# Antibody variants against the exodeoxyribonuclease 7 small subunit

Our target is the exodeoxyribonuclease 7 small subunit from Chloroflexota.

Target sequence: MAKTDKTPLALTYEQAFSELESIVEAMENQQQPLDETMKLFERGQILSQHCTSLLDNAELRIKELNTSKSSLDKED

Starting antibody Fv: VH: QVQLVQSGAEVKKPGASVKVSCKASGYTSDWPYDHWVRQAPGQGLEWMGLIAPDVGVTKYAPRLQDRVTMTRDTSTSTVYMELSSLRSEDTAVYYCARVDFYYDGSRFYWGQGTTVTVSS VL: DVVMTQSPLSLPVTLGQPASISCKSSQSLDEFFGNSYLNWFQQRPGQSPRRLIYEASRRDSGVPDRFSGSGSGTDFTLKISRVEAEDVGVYYCMQELHDPHTFGQGTRLEIK

The two are predicted to dock like this:
Amino acid sequence: MAKTDKTPLALTYEQAFSELESIVEAMENQQQPLDETMKLFERGQILSQHCTSLLDNAELRIKELNTSKSSLDKED
Amino acid sequence: QVQLVQSGAEVKKPGASVKVSCKASGYTSDWPYDHWVRQAPGQGLEWMGLIAPDVGVTKYAPRLQDRVTMTRDTSTSTVYMELSSLRSEDTAVYYCARVDFYYDGSRFYWGQGTTVTVSS
Amino acid sequence: DVVMTQSPLSLPVTLGQPASISCKSSQSLDEFFGNSYLNWFQQRPGQSPRRLIYEASRRDSGVPDRFSGSGSGTDFTLKISRVEAEDVGVYYCMQELHDPHTFGQGTRLEIK
Repeated sequence: MAKTDKTPLALTYEQAFSELESIVEAMENQQQPLDETMKLFERGQILSQHCTSLLDNAELRIKELNTSKSSLDKED
Repeated sequence: QVQLVQSGAEVKKPGASVKVSCKASGYTSDWPYDHWVRQAPGQGLEWMGLIAPDVGVTKYAPRLQDRVTMTRDTSTSTVYMELSSLRSEDTAVYYCARVDFYYDGSRFYWGQGTTVTVSS
Repeated sequence: DVVMTQSPLSLPVTLGQPASISCKSSQSLDEFFGNSYLNWFQQRPGQSPRRLIYEASRRDSGVPDRFSGSGSGTDFTLKISRVEAEDVGVYYCMQELHDPHTFGQGTRLEIK
């Protein structure tokens, strides 16, 4: 099933994380109705997955740089 | 493709509050953010804060945090900015602006501005 | 707050000639993933602002290609390759990496 190609994919890490922090603060407000809390939770899950995907890509790039550097440091 | 229409000009006395509305029409992305920006006469732009209108989550500029409140009404596609304890230095044009995110980037739309005059 | 310093503040230009506006931030606007959180806005006389450039170098929809942005870190530039009469107005840079978001003081572009 094709996913929508909107908004979380266009957000940068800092944009997504900033909203995620605000969502967490809003969820800590115990006066929220249950359906509003569920909307915040669902939106937070989407943002969290997006942040995780960006971090996974960053970890891969760091590994490639360290591998290249290690090959240069002590090769013959 | 998105139009933002703001409420009309306001004249207020010091100590009062003002509430400016911004109604969105047209298609928007699944992930809009609405910013509020003000511009004092002859001056530059000042960011006041933002609201995610789909869920009502906000972030305010620290200098205004104690005086600004942003809310929304999803049934009318309208966001509101309320500034309390008005002072003469709050005289400005107040803009709402929406960023819409798409697969290939984002789009930025501005309202027409609302003049707020604070005078004794 | 991150201070955004624009230069020049007043920029008279002859029609058809290039123009260049500098924006310097007091803190880096780059994040780990390589994005620069720098926008450029144009405000024509009597009008609302309009975004020209986002992420330092990406042109917004409908913006003519004579406008270009460049830079990273703390140093950013907006260039207009051939100034037209409709380009008269005030240009602002804005950062959106650090809270609060902050604008430069503006550069007024005028035709000589």

Every structure and outcome we discuss comes from computation, and none from experiment.

## Design 1: H:A52V and H:V57I

We begin with two CDR-H2 replacements, H:A52V and H:V57I, and predicted binding is stronger. (H: and L: mark the antibody's heavy and light chains, each numbered sequentially; target residues have no prefix.) H:Ala52 only grazes Glu19 and Arg43, whereas valine rests against Glu19. H:Ile57 keeps the contacts with Ser22 and Ile23 and also reaches Leu40. Both seem to fill space against the target's helices, though we cannot divide the credit. This design becomes the template, our best so far and the base for further replacements.

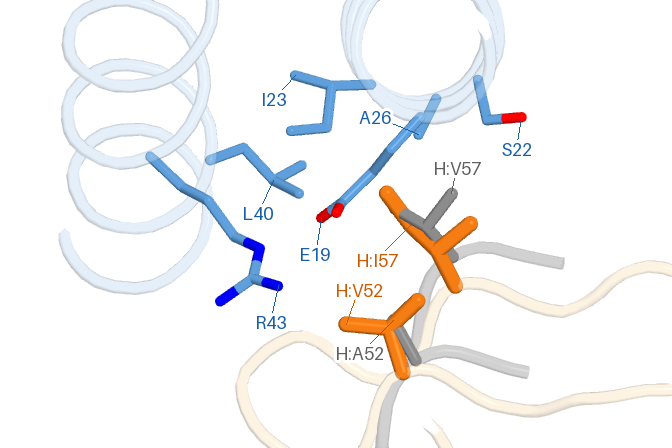
H:A52V and H:V57I, with old side chains in gray, new ones in orange, and target residues including Glu19, Ser22, Ile23 and Leu40 in blue. Dashes in these pictures mark polar contacts in a single prediction; the text goes by what most predictions agree on, which may be fewer bonds.

## Design 2: H:V52R

With H:V52R, the modelled interaction gets much weaker. You might expect arginine to pair with Glu19, but it simply lies against that residue, as valine does, and forms no salt bridge. Its length, and a positive charge near Arg43, probably suit this spot poorly. The template keeps valine.

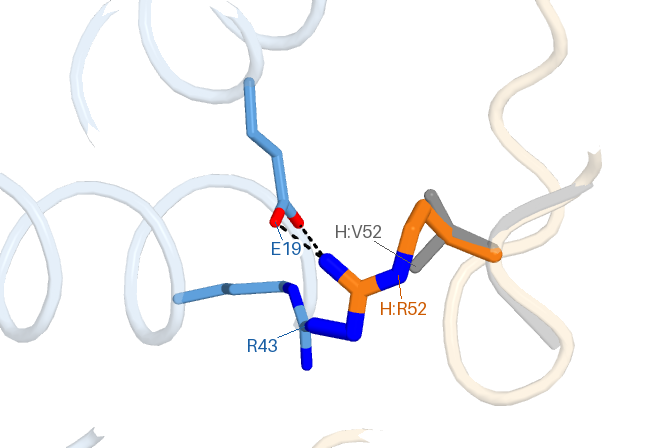
H:V52R beside the target's Glu19 and Arg43.

## Design 3: H:P32Q and H:V52H

Next we combine H:P32Q with H:V52H, and predicted affinity is lower. Neither proline nor glutamine at H:32, in CDR-H1, makes a lasting target contact, and histidine still meets Glu19. Nearby, the H:Asp30 backbone gains a hydrogen bond to Arg43, while H:Tyr33 loses touch with Leu11. The ring may be too bulky, or the loop may miss its rigid proline. Neither replacement is kept.

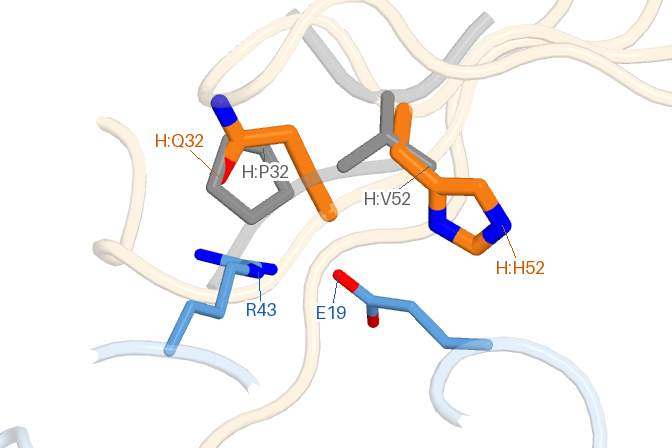
H:P32Q and H:V52H, shown with the target's Glu19 and Arg43.

## Design 4: L:E31G

Turning to CDR-L1, the design with L:E31G is predicted to bind better. The glutamate has no stable partner on the target, and glycine only brushes Glu14, so look at the neighbours. The L:Phe32 backbone and L:Tyr37 each gain a hydrogen bond to Glu14, and L:Phe32 now touches Leu55. Removing a negative charge near Glu14, or freeing the backbone, may let the loop settle. This is our new template.

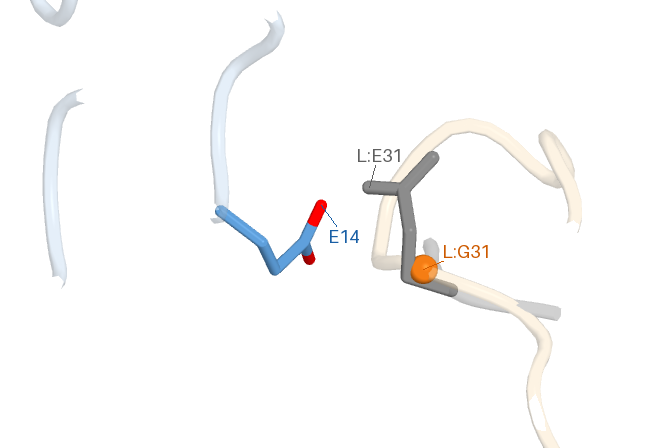
L:E31G next to the target's Glu14.

## Design 5: H:W31F and L:Y37V

Predicted binding is weaker when we make H:W31F and L:Y37V together. In CDR-H1, H:Trp31 lies against Pro8, Leu11, Arg43, Ile46 and Leu47 and hydrogen-bonds to Glu19; phenylalanine gives up Leu11 and that bond. In CDR-L1, L:Tyr37 covers Thr12, Glu14 and Gln15 and hydrogen-bonds to the first two, and valine holds none of them. Either loss could matter, and the template stands.

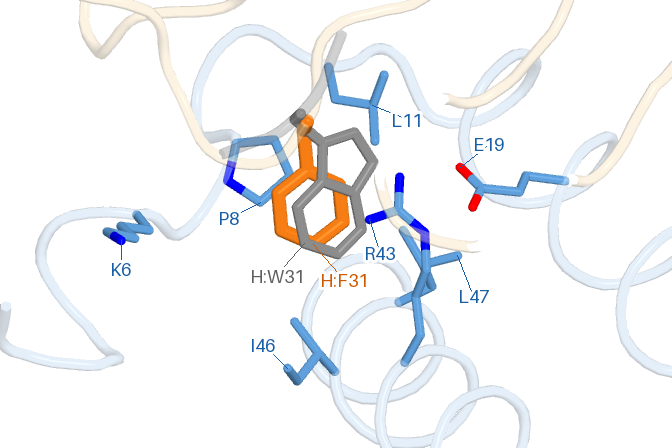
H:W31F among the target's Pro8, Leu11, Glu19, Arg43, Ile46 and Leu47.

## Design 6: H:V52I

H:V52I leaves predicted affinity about the same. Isoleucine sits against Glu19 just as valine does, and its extra carbon finds no new partner. The position appears comfortable with either branched hydrophobic side chain, and we stay with valine.

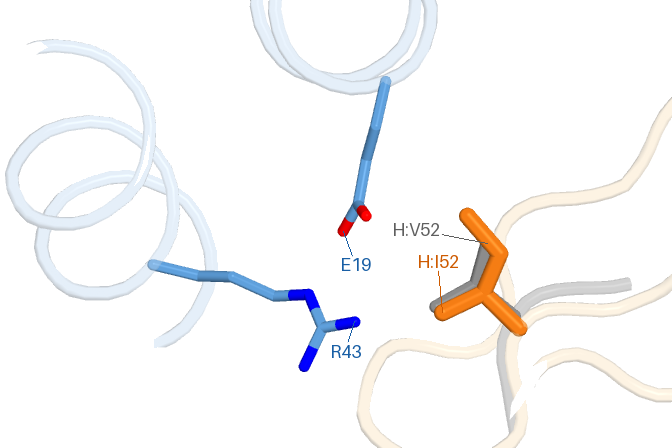
H:V52I near the target's Glu19 and Arg43.

## Design 7: H:K59T

After H:K59T, in CDR-H2, predicted binding is far weaker. Lysine reaches out to hydrogen-bond with Ser18, while the shorter threonine makes no consistent contact. The antibody also shifts on the target, with H:Ile57 losing Leu40 and L:Phe32 losing Leu55. Since both chains feel this one replacement, the lysine probably helps set the orientation of the whole Fv. It stays.

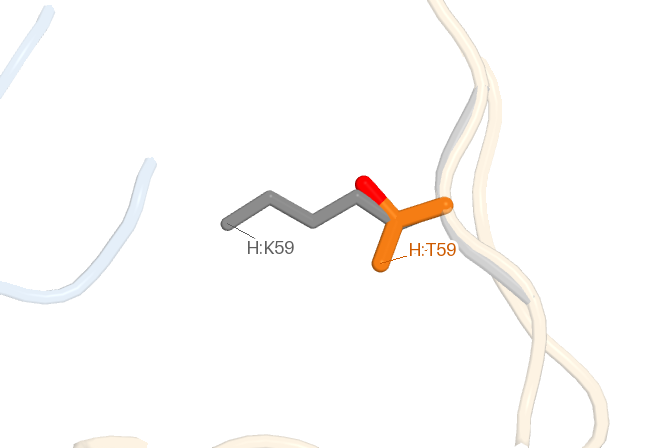
H:K59T, with the old binder laid onto the new pose and no target residue near enough to draw.

## Design 8: H:I57L and L:Y37F

Here we have two conservative replacements, H:I57L and L:Y37F, and the modelled interaction gets weaker. Leucine retains Ser22, Ile23 and Leu40. Phenylalanine still leans on Thr12 and Glu14 but loses tyrosine's hydrogen bonds and its contact with Gln15. A backbone hydrogen bond between H:Tyr102 and Ala10 goes too. The missing hydroxyl is the likelier cause, although this pair does not isolate it. We keep neither.

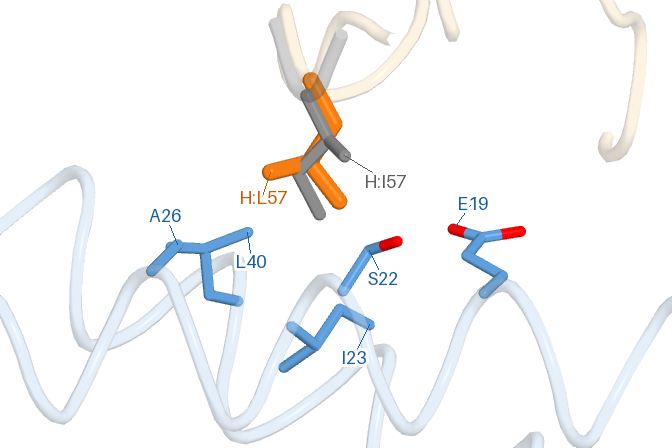
H:I57L facing the target's Ser22, Ile23 and Leu40.

## Design 9: L:F33L and L:L97F

The pair L:F33L and L:L97F is predicted to bind about as well as the template. In CDR-L1, leucine keeps Tyr13, Leu54 and Leu55 but lets go of Ala58. In CDR-L3, phenylalanine meets Glu14 as leucine does. Elsewhere, H:Trp31 gains a hydrogen bond to the Lys6 backbone, and L:Asn35 touches Thr12. Small gains and losses may cancel, and the template is unchanged.

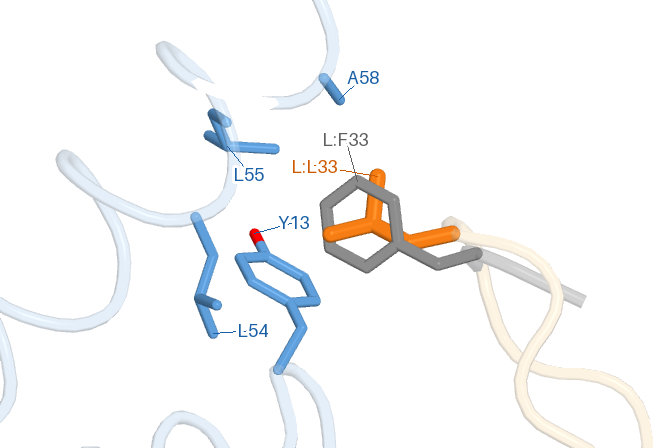
L:F33L with the target's Tyr13, Leu54, Leu55 and Ala58.

## Design 10: H:W31Y

Now take H:W31Y alone: predicted binding hardly changes. Tyrosine keeps Pro8 and Arg43 and adds Thr7, but gives up Leu11, Ile46, Leu47 and the hydrogen bond to Glu19. The backbone bond from H:Tyr102 to Ala10 also disappears. The contacts do not explain why this costs so little. We retain tryptophan, but the tolerance hints that L:Y37V is the costlier half of design 5.

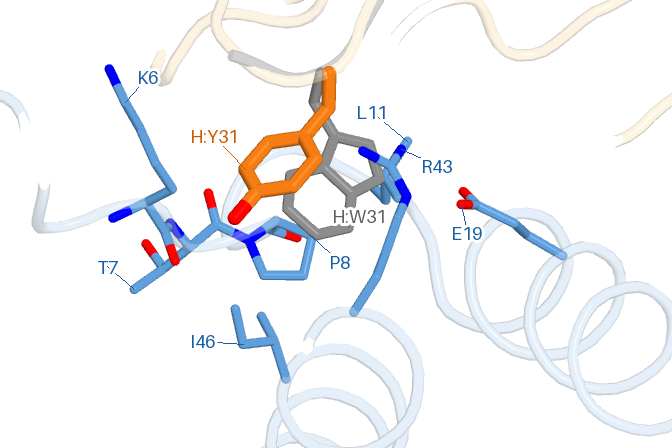
H:W31Y amid the target's Thr7, Pro8, Leu11, Glu19, Arg43 and Ile46.

## Design 11: H:F101Y

In CDR-H3, H:F101Y leaves the modelled interaction about as strong as before. Both rings rest on Ala10 and Leu11. The new hydroxyl finds no hydrogen-bond partner on the target, and both this position and L:Tyr37 lose contact with Gln15. The ring seems to do the useful work, and phenylalanine remains in the template.

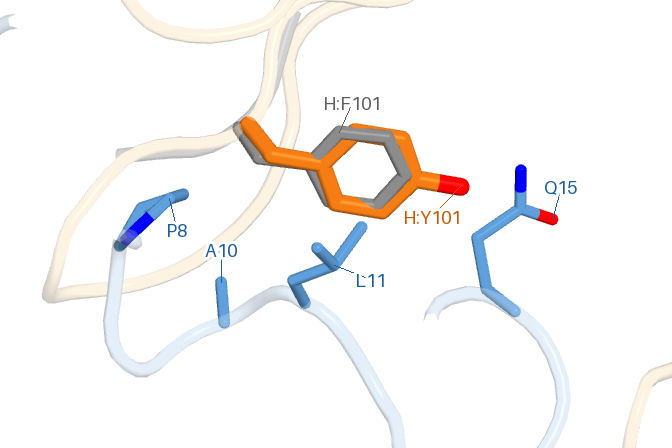
H:F101Y alongside the target's Pro8, Ala10, Leu11 and Gln15.

## Design 12: H:Y33L and H:D54I

With H:Y33L and H:D54I, predicted affinity is far lower. This design cannot be placed reliably on the target, so we can only say what is removed. In the template, H:Tyr33 of CDR-H1 touches Leu11 and hydrogen-bonds to Glu19. H:Asp54 of CDR-H2 forms a salt bridge with Arg43, and its backbone bonds to Lys39. Hydrocarbon side chains offer neither hydroxyl nor charge, which plausibly explains the drop, though their shares are unknown. Both are set aside.

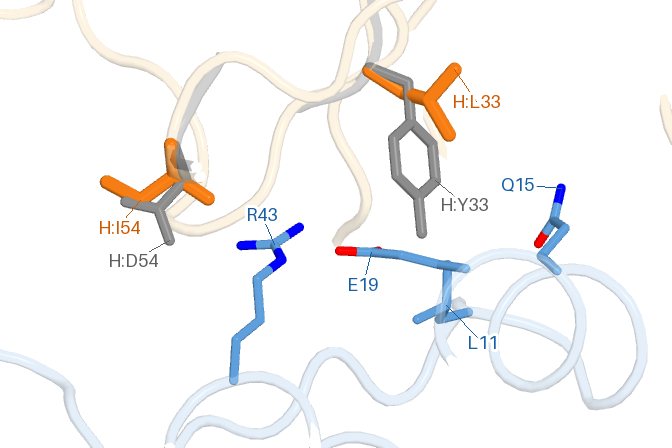
H:Y33L and H:D54I laid onto the earlier design's pose, with the target's Leu11, Gln15, Glu19 and Arg43.

## Design 13: H:W31I, H:Y103V and L:Y37V

Three aromatic rings go at once in H:W31I, H:Y103V and L:Y37V, and the design is predicted to bind much worse. H:Ile31 holds only Pro8 and Arg43, and L:Val37 again loses the tyrosine's contacts. In CDR-H3, H:Val103 trades Leu9 for contact and a backbone bond with Asp5, while H:Tyr102 loses its bond to Ala10. The smaller side chains probably leave too much surface uncovered. None goes forward.

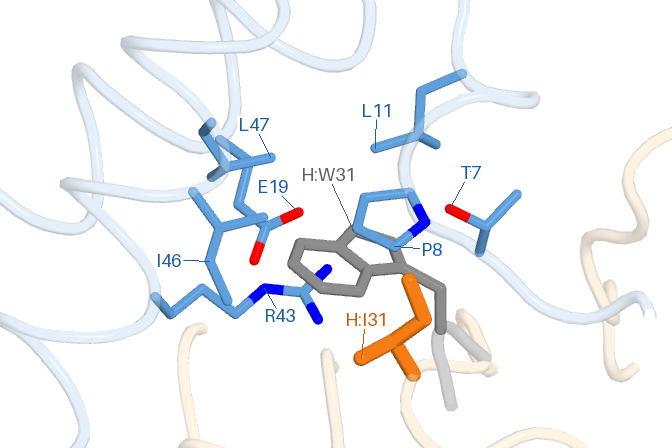
H:W31I, shown with the target's Pro8, Leu11, Arg43, Ile46 and Leu47.

## Design 14: H:D30M

Predicted affinity holds level with H:D30M, in CDR-H1. Aspartate makes only glancing contact with Arg43; methionine bonds to it through the backbone and reaches Thr4. Meanwhile, H:Ile57 loses Leu40. A contact so near the target's N-terminus, which may be mobile, is perhaps worth little. We keep aspartate.

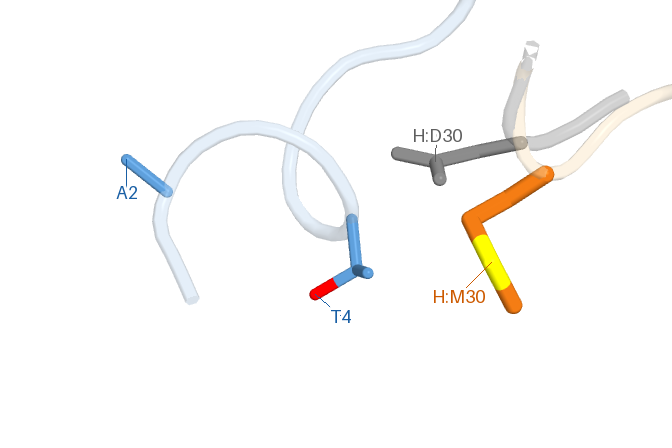
H:D30M near the target's Ala2 and Thr4.

## Design 15: H:W31D, H:F101Y and L:Y37Q

The modelled interaction gets far weaker with H:W31D, H:F101Y and L:Y37Q. H:Asp31 exchanges tryptophan's broad coverage for Leu9 and a salt bridge with Arg43, while H:Asp54 loses its own bridge to that arginine. L:Gln37 scarcely reaches Thr12 and Gln15, and H:Tyr102 loses its backbone bond to Ala10. There are gains, as H:Tyr101 hydrogen-bonds to Gln15 and H:Arg72 pairs with Glu36, but these polar contacts apparently cannot make up for two lost rings. The template stands.

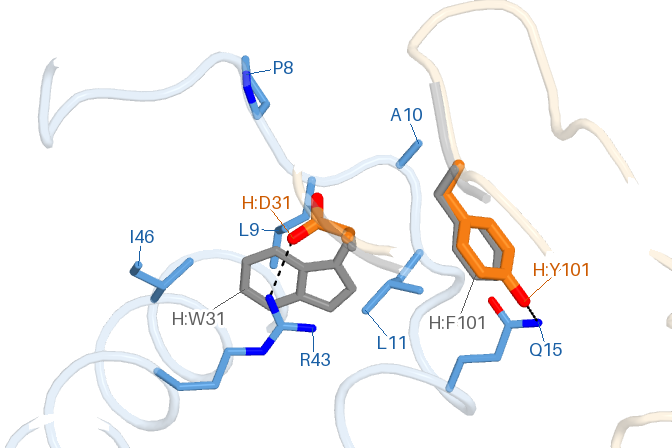
H:W31D and H:F101Y among the target's Leu9, Ala10, Leu11, Gln15 and Arg43.

## Design 16: L:Y37K

With L:Y37K on its own, predicted binding is weaker. Lysine still touches and hydrogen-bonds to Thr12, but it loses Gln15 and, despite the opposite charges, Glu14. This isolates the position and suggests that a ring tipped with a hydroxyl fits here better than a flexible positive chain. Tyrosine stays.

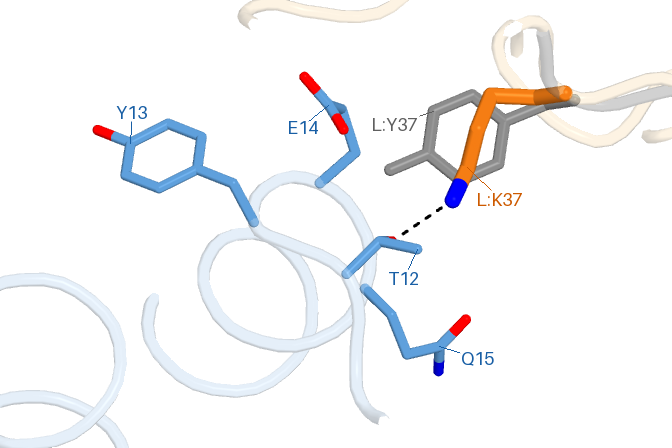
L:Y37K beside the target's Thr12, Tyr13, Glu14 and Gln15.

## Design 17: H:I57V, H:G105P and L:F33L

We now combine H:I57V, H:G105P and L:F33L, and predicted affinity is higher. H:Val57, the starting residue, gives up Leu40, and L:Leu33 gives up Ala58. In CDR-H3, proline rests on Ala10, which glycine only skims. The backbone bond to Ala10 moves from H:Tyr102 to H:Phe101, H:Tyr103 gains one with Pro8, and H:Trp31 swaps Pro8 for Leu9. Proline may stiffen the loop in a shape that matches the target's backbone, but no design tests it alone. All three replacements enter the template.

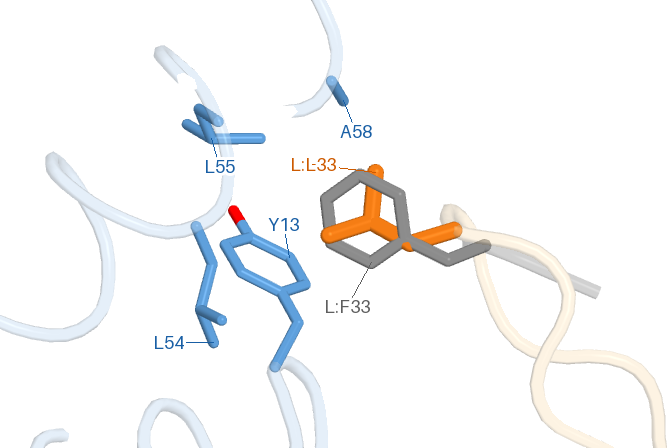
L:F33L against the target's Tyr13, Leu54, Leu55 and Ala58.

## Design 18: H:V55Y

The design carrying H:V55Y, in CDR-H2, is predicted to bind far worse. Tyrosine meets the same residues as valine: Lys39, Leu40 and Arg43. Next door, however, H:Asp54 loses its salt bridge and backbone hydrogen bond with Lys39, along with its close packing against Arg43. The larger ring probably pushes that neighbour out of place, so we keep valine.

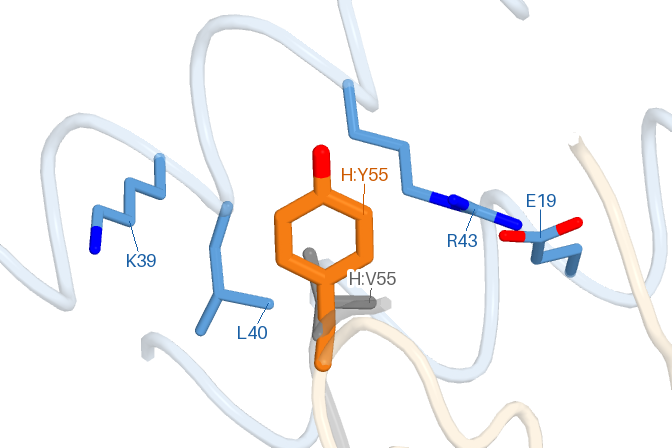
H:V55Y with the target's Glu19, Lys39, Leu40 and Arg43.

## What this target wants from a binder

Design 17 ranks highest in the series, and its predicted binding is much stronger than that of the starting Fv. It differs from the start by H:A52V, H:G105P, L:E31G and L:F33L.

Its sequence is: VH: QVQLVQSGAEVKKPGASVKVSCKASGYTSDWPYDHWVRQAPGQGLEWMGLIVPDVGVTKYAPRLQDRVTMTRDTSTSTVYMELSSLRSEDTAVYYCARVDFYYDPSRFYWGQGTTVTVSS VL: DVVMTQSPLSLPVTLGQPASISCKSSQSLDGFLGNSYLNWFQQRPGQSPRRLIYEASRRDSGVPDRFSGSGSGTDFTLKISRVEAEDVGVYYCMQELHDPHTFGQGTRLEIK

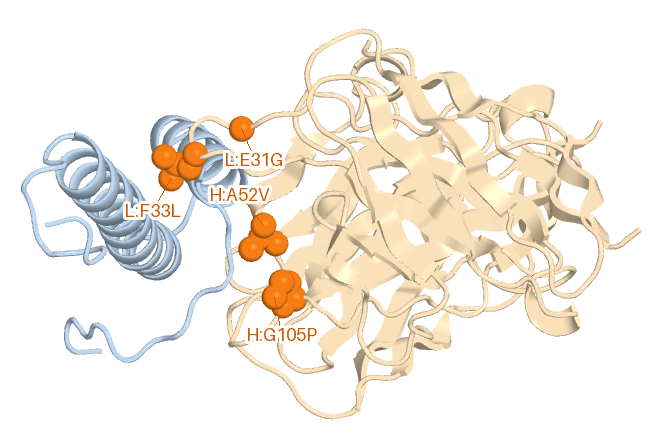
The whole final complex, with the target in pale blue, the binder in pale orange, and side chains that differ from the start as orange spheres.

Along the target's helices, the predictions favor well-placed polar groups: H:Lys59 reaching Ser18 and, judged as a pair, H:Tyr33 at Glu19 and H:Asp54 at Lys39 and Arg43. Around these they favor compact hydrophobic side chains, with valine or isoleucine at H:52 and H:57 and valine at H:55.

Near the target's N-terminal loop, they favor aromatic rings: tryptophan or tyrosine at H:31, and phenylalanine or tyrosine at H:101. The top design also pairs its CDR-H3 backbone with Pro8 and Ala10, possibly helped by H:Pro105. On the light chain, the preference is for L:Tyr37 bonding to Thr12 and Glu14, glycine over glutamate at L:31, and hydrophobic residues at L:32 and L:33 against Tyr13, Leu54 and Leu55.

The predictions argue against arginine at H:52, a bulky ring at H:55, shortening H:Lys59, replacing L:Tyr37, and removing several aromatic rings at once.